Client: A proline sits in a loop of my target, a SinR family protein from Lactobacillaceae, right against my antibody Fv.

The target sequence is: MKPLVKTYMITYDLSKPGQDYSDFKKILTEDISNGVWCHFWDSSYLFQTNLTANEAMDKLRPAIDSTDRVIIVEAAKDHQGWMTDKQWDYINKMF

The starting Fv is: VH: EVQLVESGGGLVQPGGSLRLSCAASGYDFRYSKMHWVRQAPGKGLEWVGMIIPAVGSTRFNPNFKDRFTISADTSKNTAYLQMNSLRAEDTAVYYCATFRDYSNALDYWGQGTLVTVSS VL: DIQMTQSPSSLSASVGDRVTITCKSSQSLTVKYDGESPLAWYQQKPGKAPKLLIYWASKLQSGVPSRFSGSGSGTDFTLTISSLQPEDFATYYCQQSQGGTYTFGQGTKVEIK

Predicted complex (target, then binder):
């Protein structure tokens, strides 16, 4: 049993022009993260879940095609970047 | 293990309607694509469409111009193919099929249910 | 939409023969970055559901005899049976899964002479 919520970063290349990835985003934001996420660019989310990375990927599988690439990594507290103050407000709440 | 069982086939007159069912077990039905594939007697395989049960989104072979719809009831682990305005050329064995990996290859198939559209 | 054309439509061969079936796609089947092709081969015996043999153009499905092999890339793909056995009497289909839609070839019937 995983009682703790963990923070993850997901990045992806949904590589087909015109491919509708709304199913991917819906599963990630609603079923995996239960609404606790932020989205900086089209290709990445930072999110929280009580699922393992494997369990999260199992839920995303039907929304991913054989030509797509997706990776989820657990995010540790040591983080830094080049973001606006408003973006940092969202990011720092994840940790 | 994975089992897929189609039902609901039978004889129907042209212009009629029929709903096929695909009962699934042995895997996580909600988060796997479910496909419908048909095969007319003596003919090849034709992909009909698919559904993602968890979100209800579907995709179809363009040849089925809104005559068919696909749905799922996640509480019953069952997918449905609703066929309307049936024509003689819709006579076929209808399979449901799914996969369990990222290959998108269909590694699990039901045994099929026969639909006959005839006067 | 991506069309798949198989040749031949049928063939007759003797036990022990090497059999080659080809499949041609109307568009390149190429995964970005690594060039792999989302192409599968199926075997279907009369009265039975299809059985997966090959995926990713060349990868053998678990439990499938090693006499079956797949090759090809881009638009041209081949299924080879190195030494035909009596149980290989069947119809064979290729299938593409690029772009979230599926298209099958029209099938190749293999008959034992």
């Amino acid at each position: 049993m995983k009682p703790l919520v963990k923070t993850y970063m997901i990045t992806y290349d949904l590589s087909k022009p015109g491919q509708d990835y709304s199913d991917f985003k819906k599963i990630l934001t609603e079923d995996i993260s239960n609404g606790v996420w932020c989205h900086f660019w089209d290709s990445s989310y930072l999110f929280q879940t009580n699922l393992t990375a494997n369990e999260a990927m199992d839920k995303l599988r039907p929304a991913i095609d054989s030509t797509d690439r997706v990776i989820i990594v657990e995010a540790a507290k040591d983080h830094q970047g080049w973001m606006t103050d408003k973006q940092w407000d969202y990011i720092n709440k994840m940790f | 293990e994975v089992q897929l069982v189609e039902s609901g086939g039978g004889l129907v007159q042209p212009g009629g309607s029929l709903r096929l069912s695909c009962a699934a077990s042995g895997y996580d039905f909600r988060y796997s694509k479910m496909h419908w594939v048909r095969q007319a007697p003596g003919k090849g395989l034709e992909w009909v469409g698919m559904i993602i049960p968890a979100v209800g989104s579907t995709r179809f072979n363009p040849n089925f111009k809104d005559r068919f719809t696909i749905s799922a009831d996640t509480s019953k682990n069952t997918a449905y193919l609703q066929m309307n305005s049936l024509r003689a050329e819709d006579t076929a064995v209808y399979y449901c099929a799914t996969f369990r990996d990222y290959s998108n290859a269909l590694d699990y198939w039901g045994q099929g249910t026969l639909v006959t559209v005839s006067s | 939409d991506i069309q798949m054309t198989q040749s031949p439509s049928s063939l007759s061969a003797s036990v022990g023969d090497r059999v080659t079936i080809t499949c041609k796609s109307s568009q390149s089947l190429t995964v970005k970055y690594d060039g792999e092709s989302p192409l599968a081969w199926y075997q279907q015996k009369p009265g039975k559901a299809p059985k997966l043999l090959i995926y990713w153009a060349s990868k053998l499905q678990s439990g499938v005899p090693s006499r079956f092999s797949g090759s090809g890339s881009g638009t041209d793909f081949t299924l080879t049976i190195s030494s035909l056995q009596p149980e290989d009497f069947a119809t064979y289909y290729c299938q593409q899964s690029q772009g979230g839609t599926y298209t099958f070839g029209q099938g190749t019937k293999v008959e034992i002479k």

What surrounds that proline?

Consultant: All structures and effects here are predictions, with no binding measurements behind them. Numbering runs sequentially along each chain; residues marked VH or VL are the antibody's, and the rest are the target's.

The proline, Pro62, packs against VH Tyr31, VH Lys33 and VH Ile52. VH also reaches Asp23, Ile27, Asp31, Arg61 and Asp65, while VL meets Asp13, Ser66, Thr67 and Arg69. We compare each variant with the parent sequence, meaning the best design so far.

Client: What does VL Val31→Ile do?

Consultant: Predicted affinity holds steady, so the parent stays. In CDR-L1, valine packs on Thr67. Isoleucine also reaches Ser66, and VH Val55 picks up Lys26, but the extra contact brings no evident benefit.

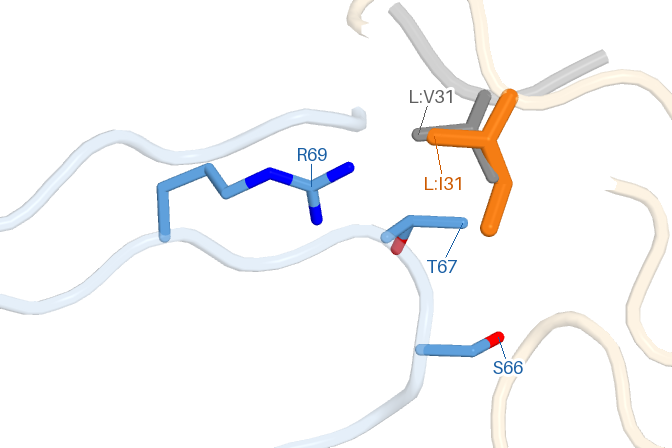
VL Val31→Ile beside Ser66, Thr67 and Arg69, with the old side chain gray, the new one orange and target residues blue. Throughout, dashed lines are the polar contacts of just the one model drawn; only those that persist from model to model count as bonds in the text.

Client: And VH Ile52→Gln?

Consultant: Predicted affinity falls sharply, and the swap is dropped. This CDR-H2 isoleucine lies against Asp23 and Pro62. Glutamine yields no reliable model of the complex, so I can only infer that a flexible, polar side chain is a poor partner for the nonpolar proline ring.

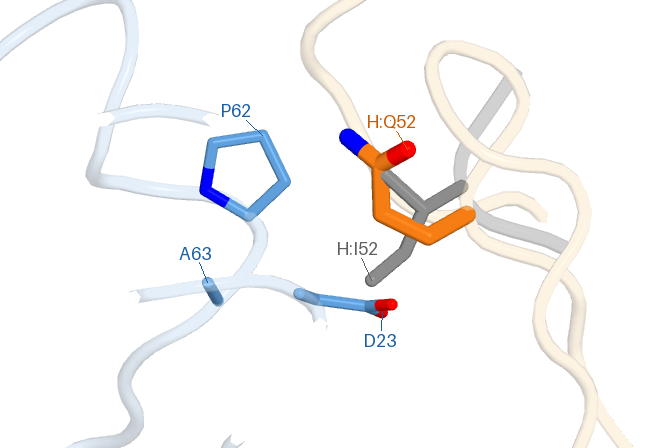
VH Ile52→Gln near Asp23, Pro62 and Ala63.

Client: How about VH Val55→Thr?

Consultant: That swap is predicted to be helpful and enters the parent sequence. Valine, also in CDR-H2, packs on the helical residues Asp23 and Ile27. Threonine keeps both, adds Lys26 and hydrogen-bonds to Asp23. The likely advantage is a hydroxyl for the carboxylate, delivered with almost no change of shape.

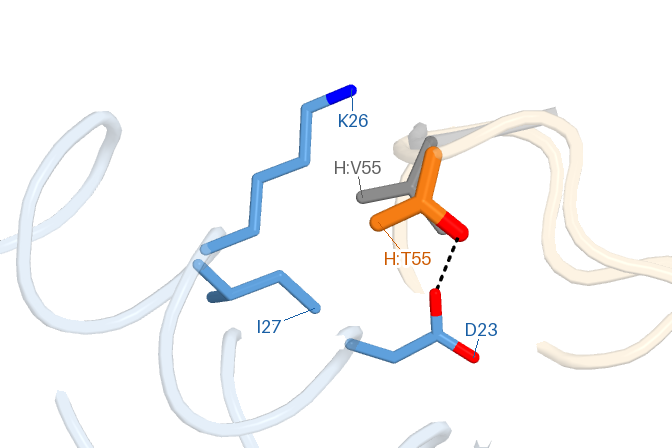
VH Val55→Thr with Asp23, Lys26 and Ile27.

Client: What happens with VH Arg100→Gln + VL Gln98→Ser + VL Gly100→Arg?

Consultant: Predicted affinity rises, and all three are carried forward. In CDR-H3, VH Arg100 has a backbone hydrogen bond to Arg61, which glutamine only grazes in this model. In CDR-L3, VL Ser98 touches Thr67 more lightly than glutamine does. VL Gly100 skims Asp65, whereas arginine brushes Lys16, Gln19 and Asp20.

Elsewhere, VH Arg30 gains a salt bridge to Asp31, and VL Ser97 a hydrogen bond to Ser66. Moving positive charge away from Arg61 and toward Asp20 may help, but no swap can be credited alone.

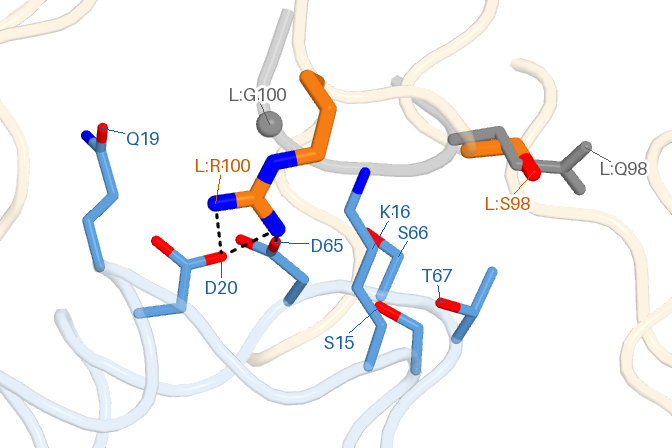
VL Gly100→Arg and VL Gln98→Ser, with target residues including Lys16, Asp20, Asp65 and Thr67.

Client: What about VH Arg30→Lys?

Consultant: It is predicted to be harmless but no improvement, so arginine stays. Lysine at this CDR-H1 position loses the Asp31 salt bridge and finds no lasting partner. That bridge apparently contributes little.

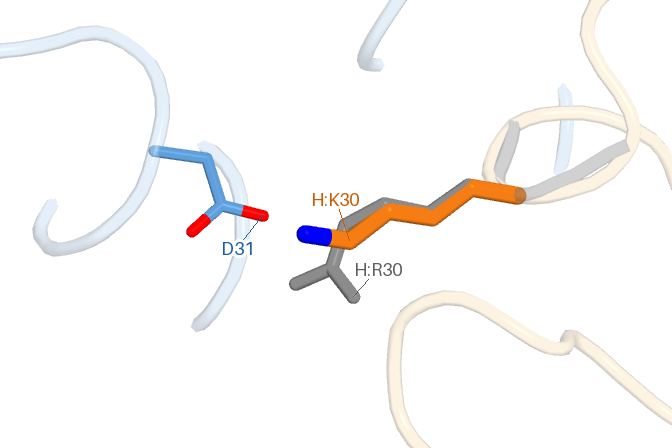
VH Arg30→Lys beside Asp31.

Client: How does VH Tyr102→Phe + VH Ser103→Pro + VL Asp34→His fare?

Consultant: Predicted affinity falls, and the parent is unchanged. In CDR-H3, phenylalanine packs on Ile64, replacing tyrosine's light touch on Arg61 and Ser66. Proline, which has no backbone NH, loses serine's backbone hydrogen bond to Ser66. In CDR-L1, histidine gives up aspartate's salt bridge to Arg69. Packing of VL Val31 on Arg69 and VL Trp56 on Ser66 goes too. These losses plausibly outweigh the new contact, though I cannot separate them.

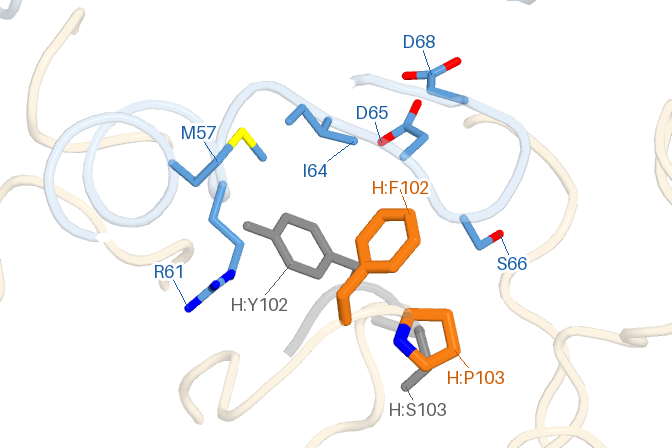
VH Tyr102→Phe and VH Ser103→Pro, with target residues including Arg61, Ile64 and Ser66.

Client: And VH Asn104→Phe?

Consultant: Predicted affinity rises, so phenylalanine joins the parent sequence. The CDR-H3 asparagine hydrogen-bonds to Ser66, while the ring lies along Ile64, Asp65 and Ser66. The gain comes even though VL Ser97 loses its Ser66 bond and VL Val31 leaves Arg69. Covering this loop seems worth more than those contacts, perhaps because polar groups can bond to water nearly as well.

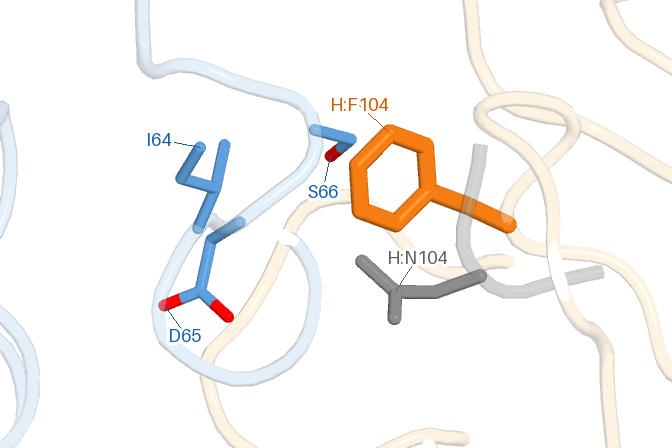
VH Asn104→Phe alongside Ile64, Asp65 and Ser66.

Client: What does VH Gln100→Asn do?

Consultant: It is predicted to be very harmful, and glutamine stays. In the current parent, glutamine makes a backbone hydrogen bond to Arg61; asparagine, one methylene shorter, holds no steady contact. VH Tyr31 leaves Pro62, and VH Lys33 loses its bonds to Asp65 and the Ile64 backbone. New Arg61 contacts from VH Asp101 and VH Tyr102 do not compensate. I infer that a longer side chain helps position the surrounding loops.

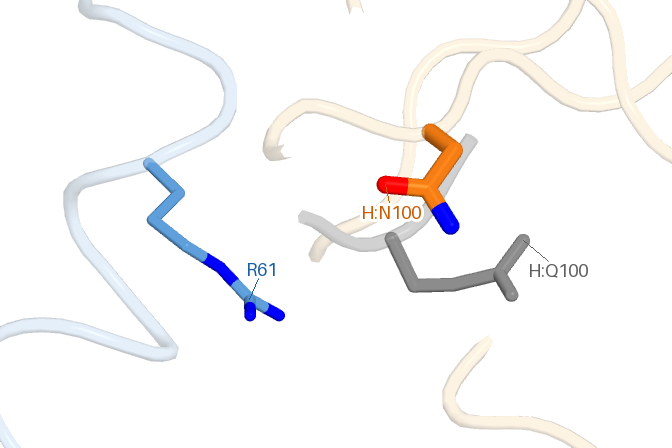
VH Gln100→Asn near Arg61.

Client: How about VH Tyr31→Phe + VH Ser57→Val + VH Phe104→Leu?

Consultant: Predicted affinity falls steeply, so none is kept. In the parent, the CDR-H1 tyrosine hydrogen-bonds to Asp31 and packs on Lys59 and Pro62, the CDR-H2 serine bonds to Asp23, and phenylalanine covers Ile64 through Ser66. The variant removes both hydroxyls and the ring at VH 104. Its binding geometry is too uncertain to say which loss matters.

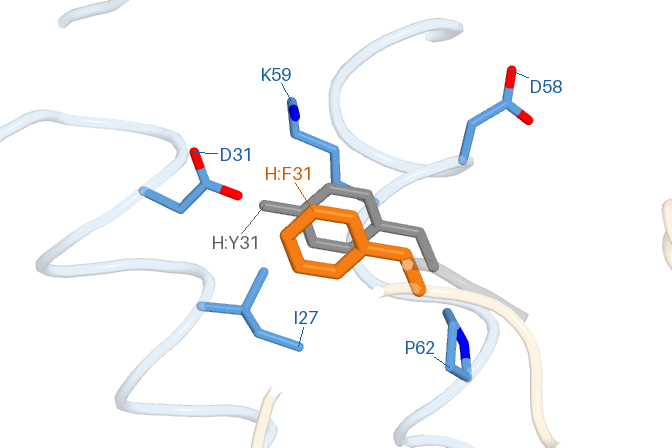
VH Tyr31→Phe among Ile27, Asp31, Asp58, Lys59 and Pro62.

Client: And VH Lys33→Ile + VH Ile52→Asp + VL Arg100→Trp?

Consultant: The combination is predicted to be severely harmful and is discarded. In the parent, the CDR-H1 lysine packs on Pro62, bonds to the Ile64 backbone and pairs with Asp65. The VL arginine now packs on Lys16 and pairs with Asp20, and isoleucine rests on Asp23 and Pro62. No trustworthy complex emerges for the variant, but removing two positive charges and adding a negative one probably suits these aspartates badly.

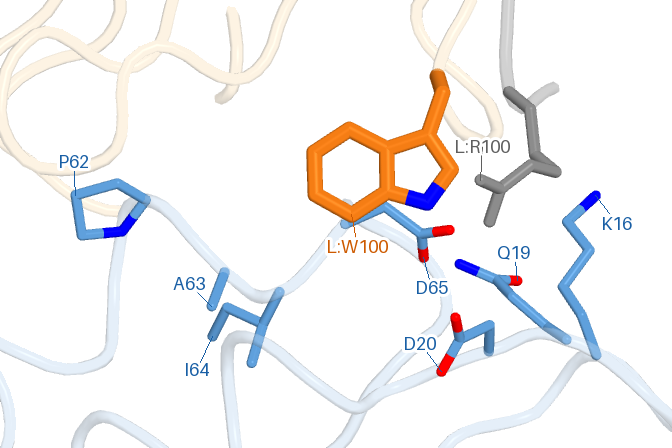
VL Arg100→Trp, with target residues including Lys16, Gln19, Asp20 and Asp65.

Client: What about VH Ile52→Leu?

Consultant: Predicted affinity falls, and isoleucine remains. Leucine keeps Asp23 and Pro62 and adds Ala63, but its neighbors shift. VH Tyr31 trades Pro62 for Ile27, VH Lys33 moves its hydrogen bond from the Ile64 backbone to that of Pro62, and VH Thr55 loses Lys26. Taken with the glutamine result, this suggests the position needs isoleucine's particular branching as well as its nonpolar character.

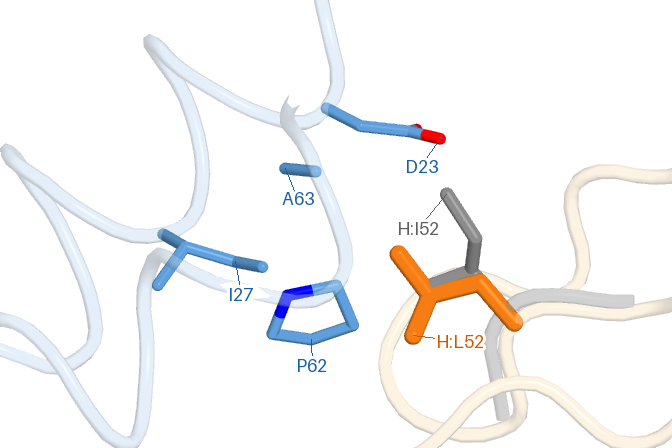
VH Ile52→Leu with Asp23, Ile27, Pro62 and Ala63.

Client: What does VH Phe99→Tyr do?

Consultant: Predicted affinity is essentially unchanged, so the parent stands. Tyrosine loses this CDR-H3 position's backbone hydrogen bond to Arg61. VH Lys33 also loses its Ile64 bond, and VH Arg59 its salt bridge to Asp20. The contacts do not explain why this costs so little.

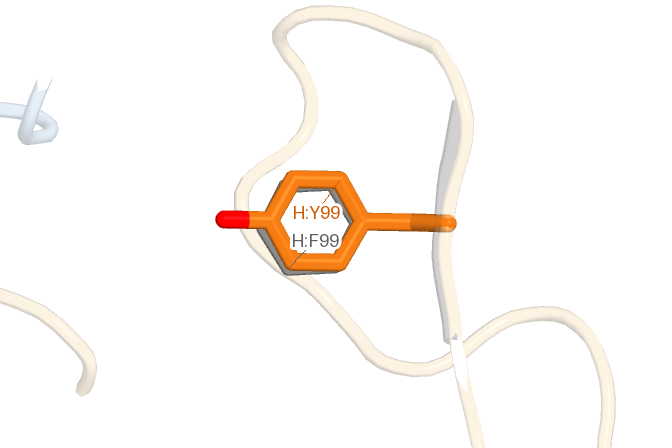
VH Phe99→Tyr, with no target residue near enough to draw.

Client: How does VH Lys33→Ile + VH Ile52→Leu + VL Asp34→Gln fare?

Consultant: The variant is predicted to be harmful and is set aside. Isoleucine at VH 33 keeps Pro62 but cannot make lysine's bonds to Ile64 and Asp65. Leucine again adds Ala63, with the same shifts in VH Tyr31 and VH Thr55. Glutamine hydrogen-bonds to Arg69, which aspartate only grazes in this parent. Since leucine is unfavorable alone, the decline does not establish a cost for losing lysine.

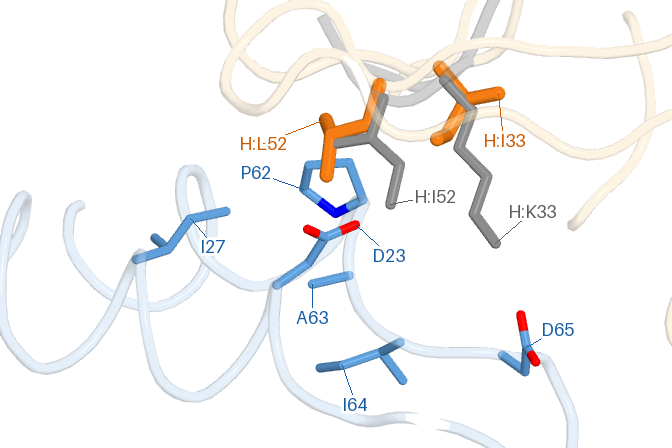
VH Ile52→Leu and VH Lys33→Ile, with target residues including Asp23, Pro62, Ile64 and Asp65.

Client: And VH Tyr31→Phe + VH Thr55→Tyr + VL Val31→Arg?

Consultant: Predicted affinity falls a long way, and the parent is retained. Phenylalanine keeps tyrosine's packing and adds Ile27, but loses the hydrogen bonds to Asp31 and Arg61. Tyrosine at VH 55 bonds to Asp31 instead of Asp23, which VH Ile52 also leaves. Arginine trades valine's Thr67 packing for a bond to the Ser66 backbone, while VL Lys32 and VL Tyr33 lose their bonds to Asp13. The bulkier residues may displace the Fv from Asp23 and Asp13, though no single cause is isolated.

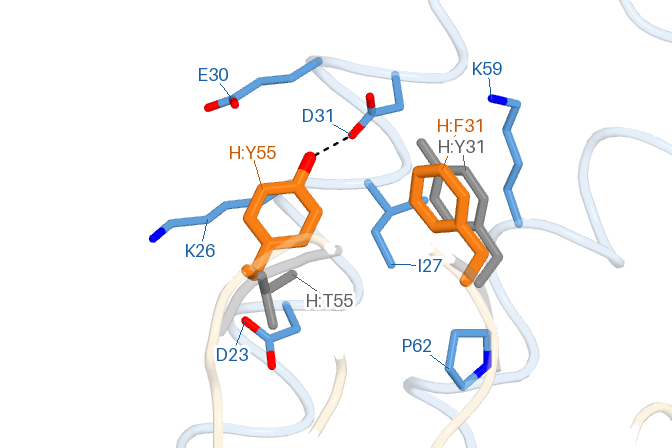
VH Tyr31→Phe and VH Thr55→Tyr, with target residues including Asp23, Lys26, Ile27 and Asp31.

Client: What about VH Tyr31→Glu?

Consultant: It is predicted to be neutral, so tyrosine stays. Glutamate keeps the backbone bond to Arg61 but gives up Asp31, Lys59 and Pro62, and sits against the like-charged Asp58. New contacts may compensate: VH Ala54 with Ile27, and VH Lys33 and VH Tyr102 with the backbones of Pro62 and Met57, respectively. Tyrosine therefore looks replaceable, which cautions against blaming the VH Phe31 variants on its missing hydroxyl.

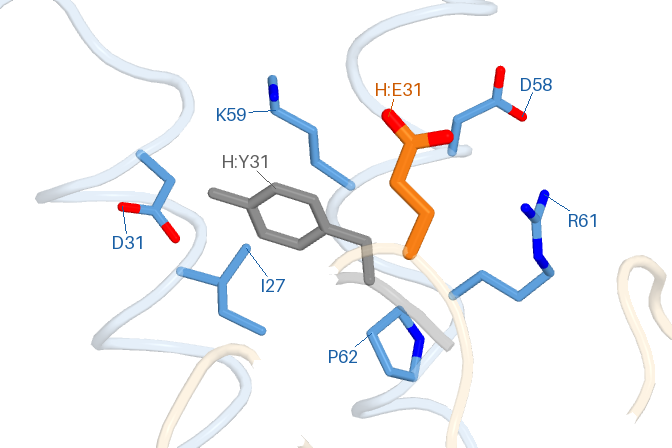
VH Tyr31→Glu, with target residues including Asp31, Asp58, Arg61 and Pro62.

Client: Which design comes out best overall?

Consultant: The one carrying VH Val55→Thr + VH Arg100→Gln + VH Asn104→Phe + VL Gln98→Ser + VL Gly100→Arg. Its predicted affinity is far above that of the starting Fv, and its interface is modelled with confidence.

Its sequence is: VH: EVQLVESGGGLVQPGGSLRLSCAASGYDFRYSKMHWVRQAPGKGLEWVGMIIPATGSTRFNPNFKDRFTISADTSKNTAYLQMNSLRAEDTAVYYCATFQDYSFALDYWGQGTLVTVSS VL: DIQMTQSPSSLSASVGDRVTITCKSSQSLTVKYDGESPLAWYQQKPGKAPKLLIYWASKLQSGVPSRFSGSGSGTDFTLTISSLQPEDFATYYCQQSSGRTYTFGQGTKVEIK

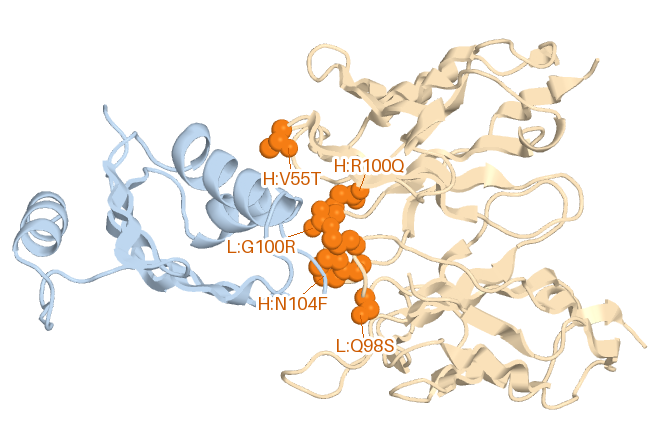
The whole final complex, with the target pale blue, the binder pale orange and side chains that differ from the start as orange spheres.

Client: So what does this target want from a binder?

Consultant: The predictions favor close packing along the loop from Pro62 to Ser66, with isoleucine at VH 52 and phenylalanine at VH 104. They favor a small hydroxyl side chain at VH 55 facing Asp23, and glutamine over asparagine at VH 100 beside Arg61.

With less direct evidence, they support keeping VH Ser57 at Asp23, and positive charges facing the aspartates: VH Lys33 at Asp65, VL Arg100 at Asp20 and VL Lys32 at Asp13. VH 30, VH 31, VH 99 and VL 31 each tolerate the single swap tried there.

Avoid polar or differently branched residues at VH 52 and asparagine at VH 100, and be wary of combinations that strip the aspartates of their partners.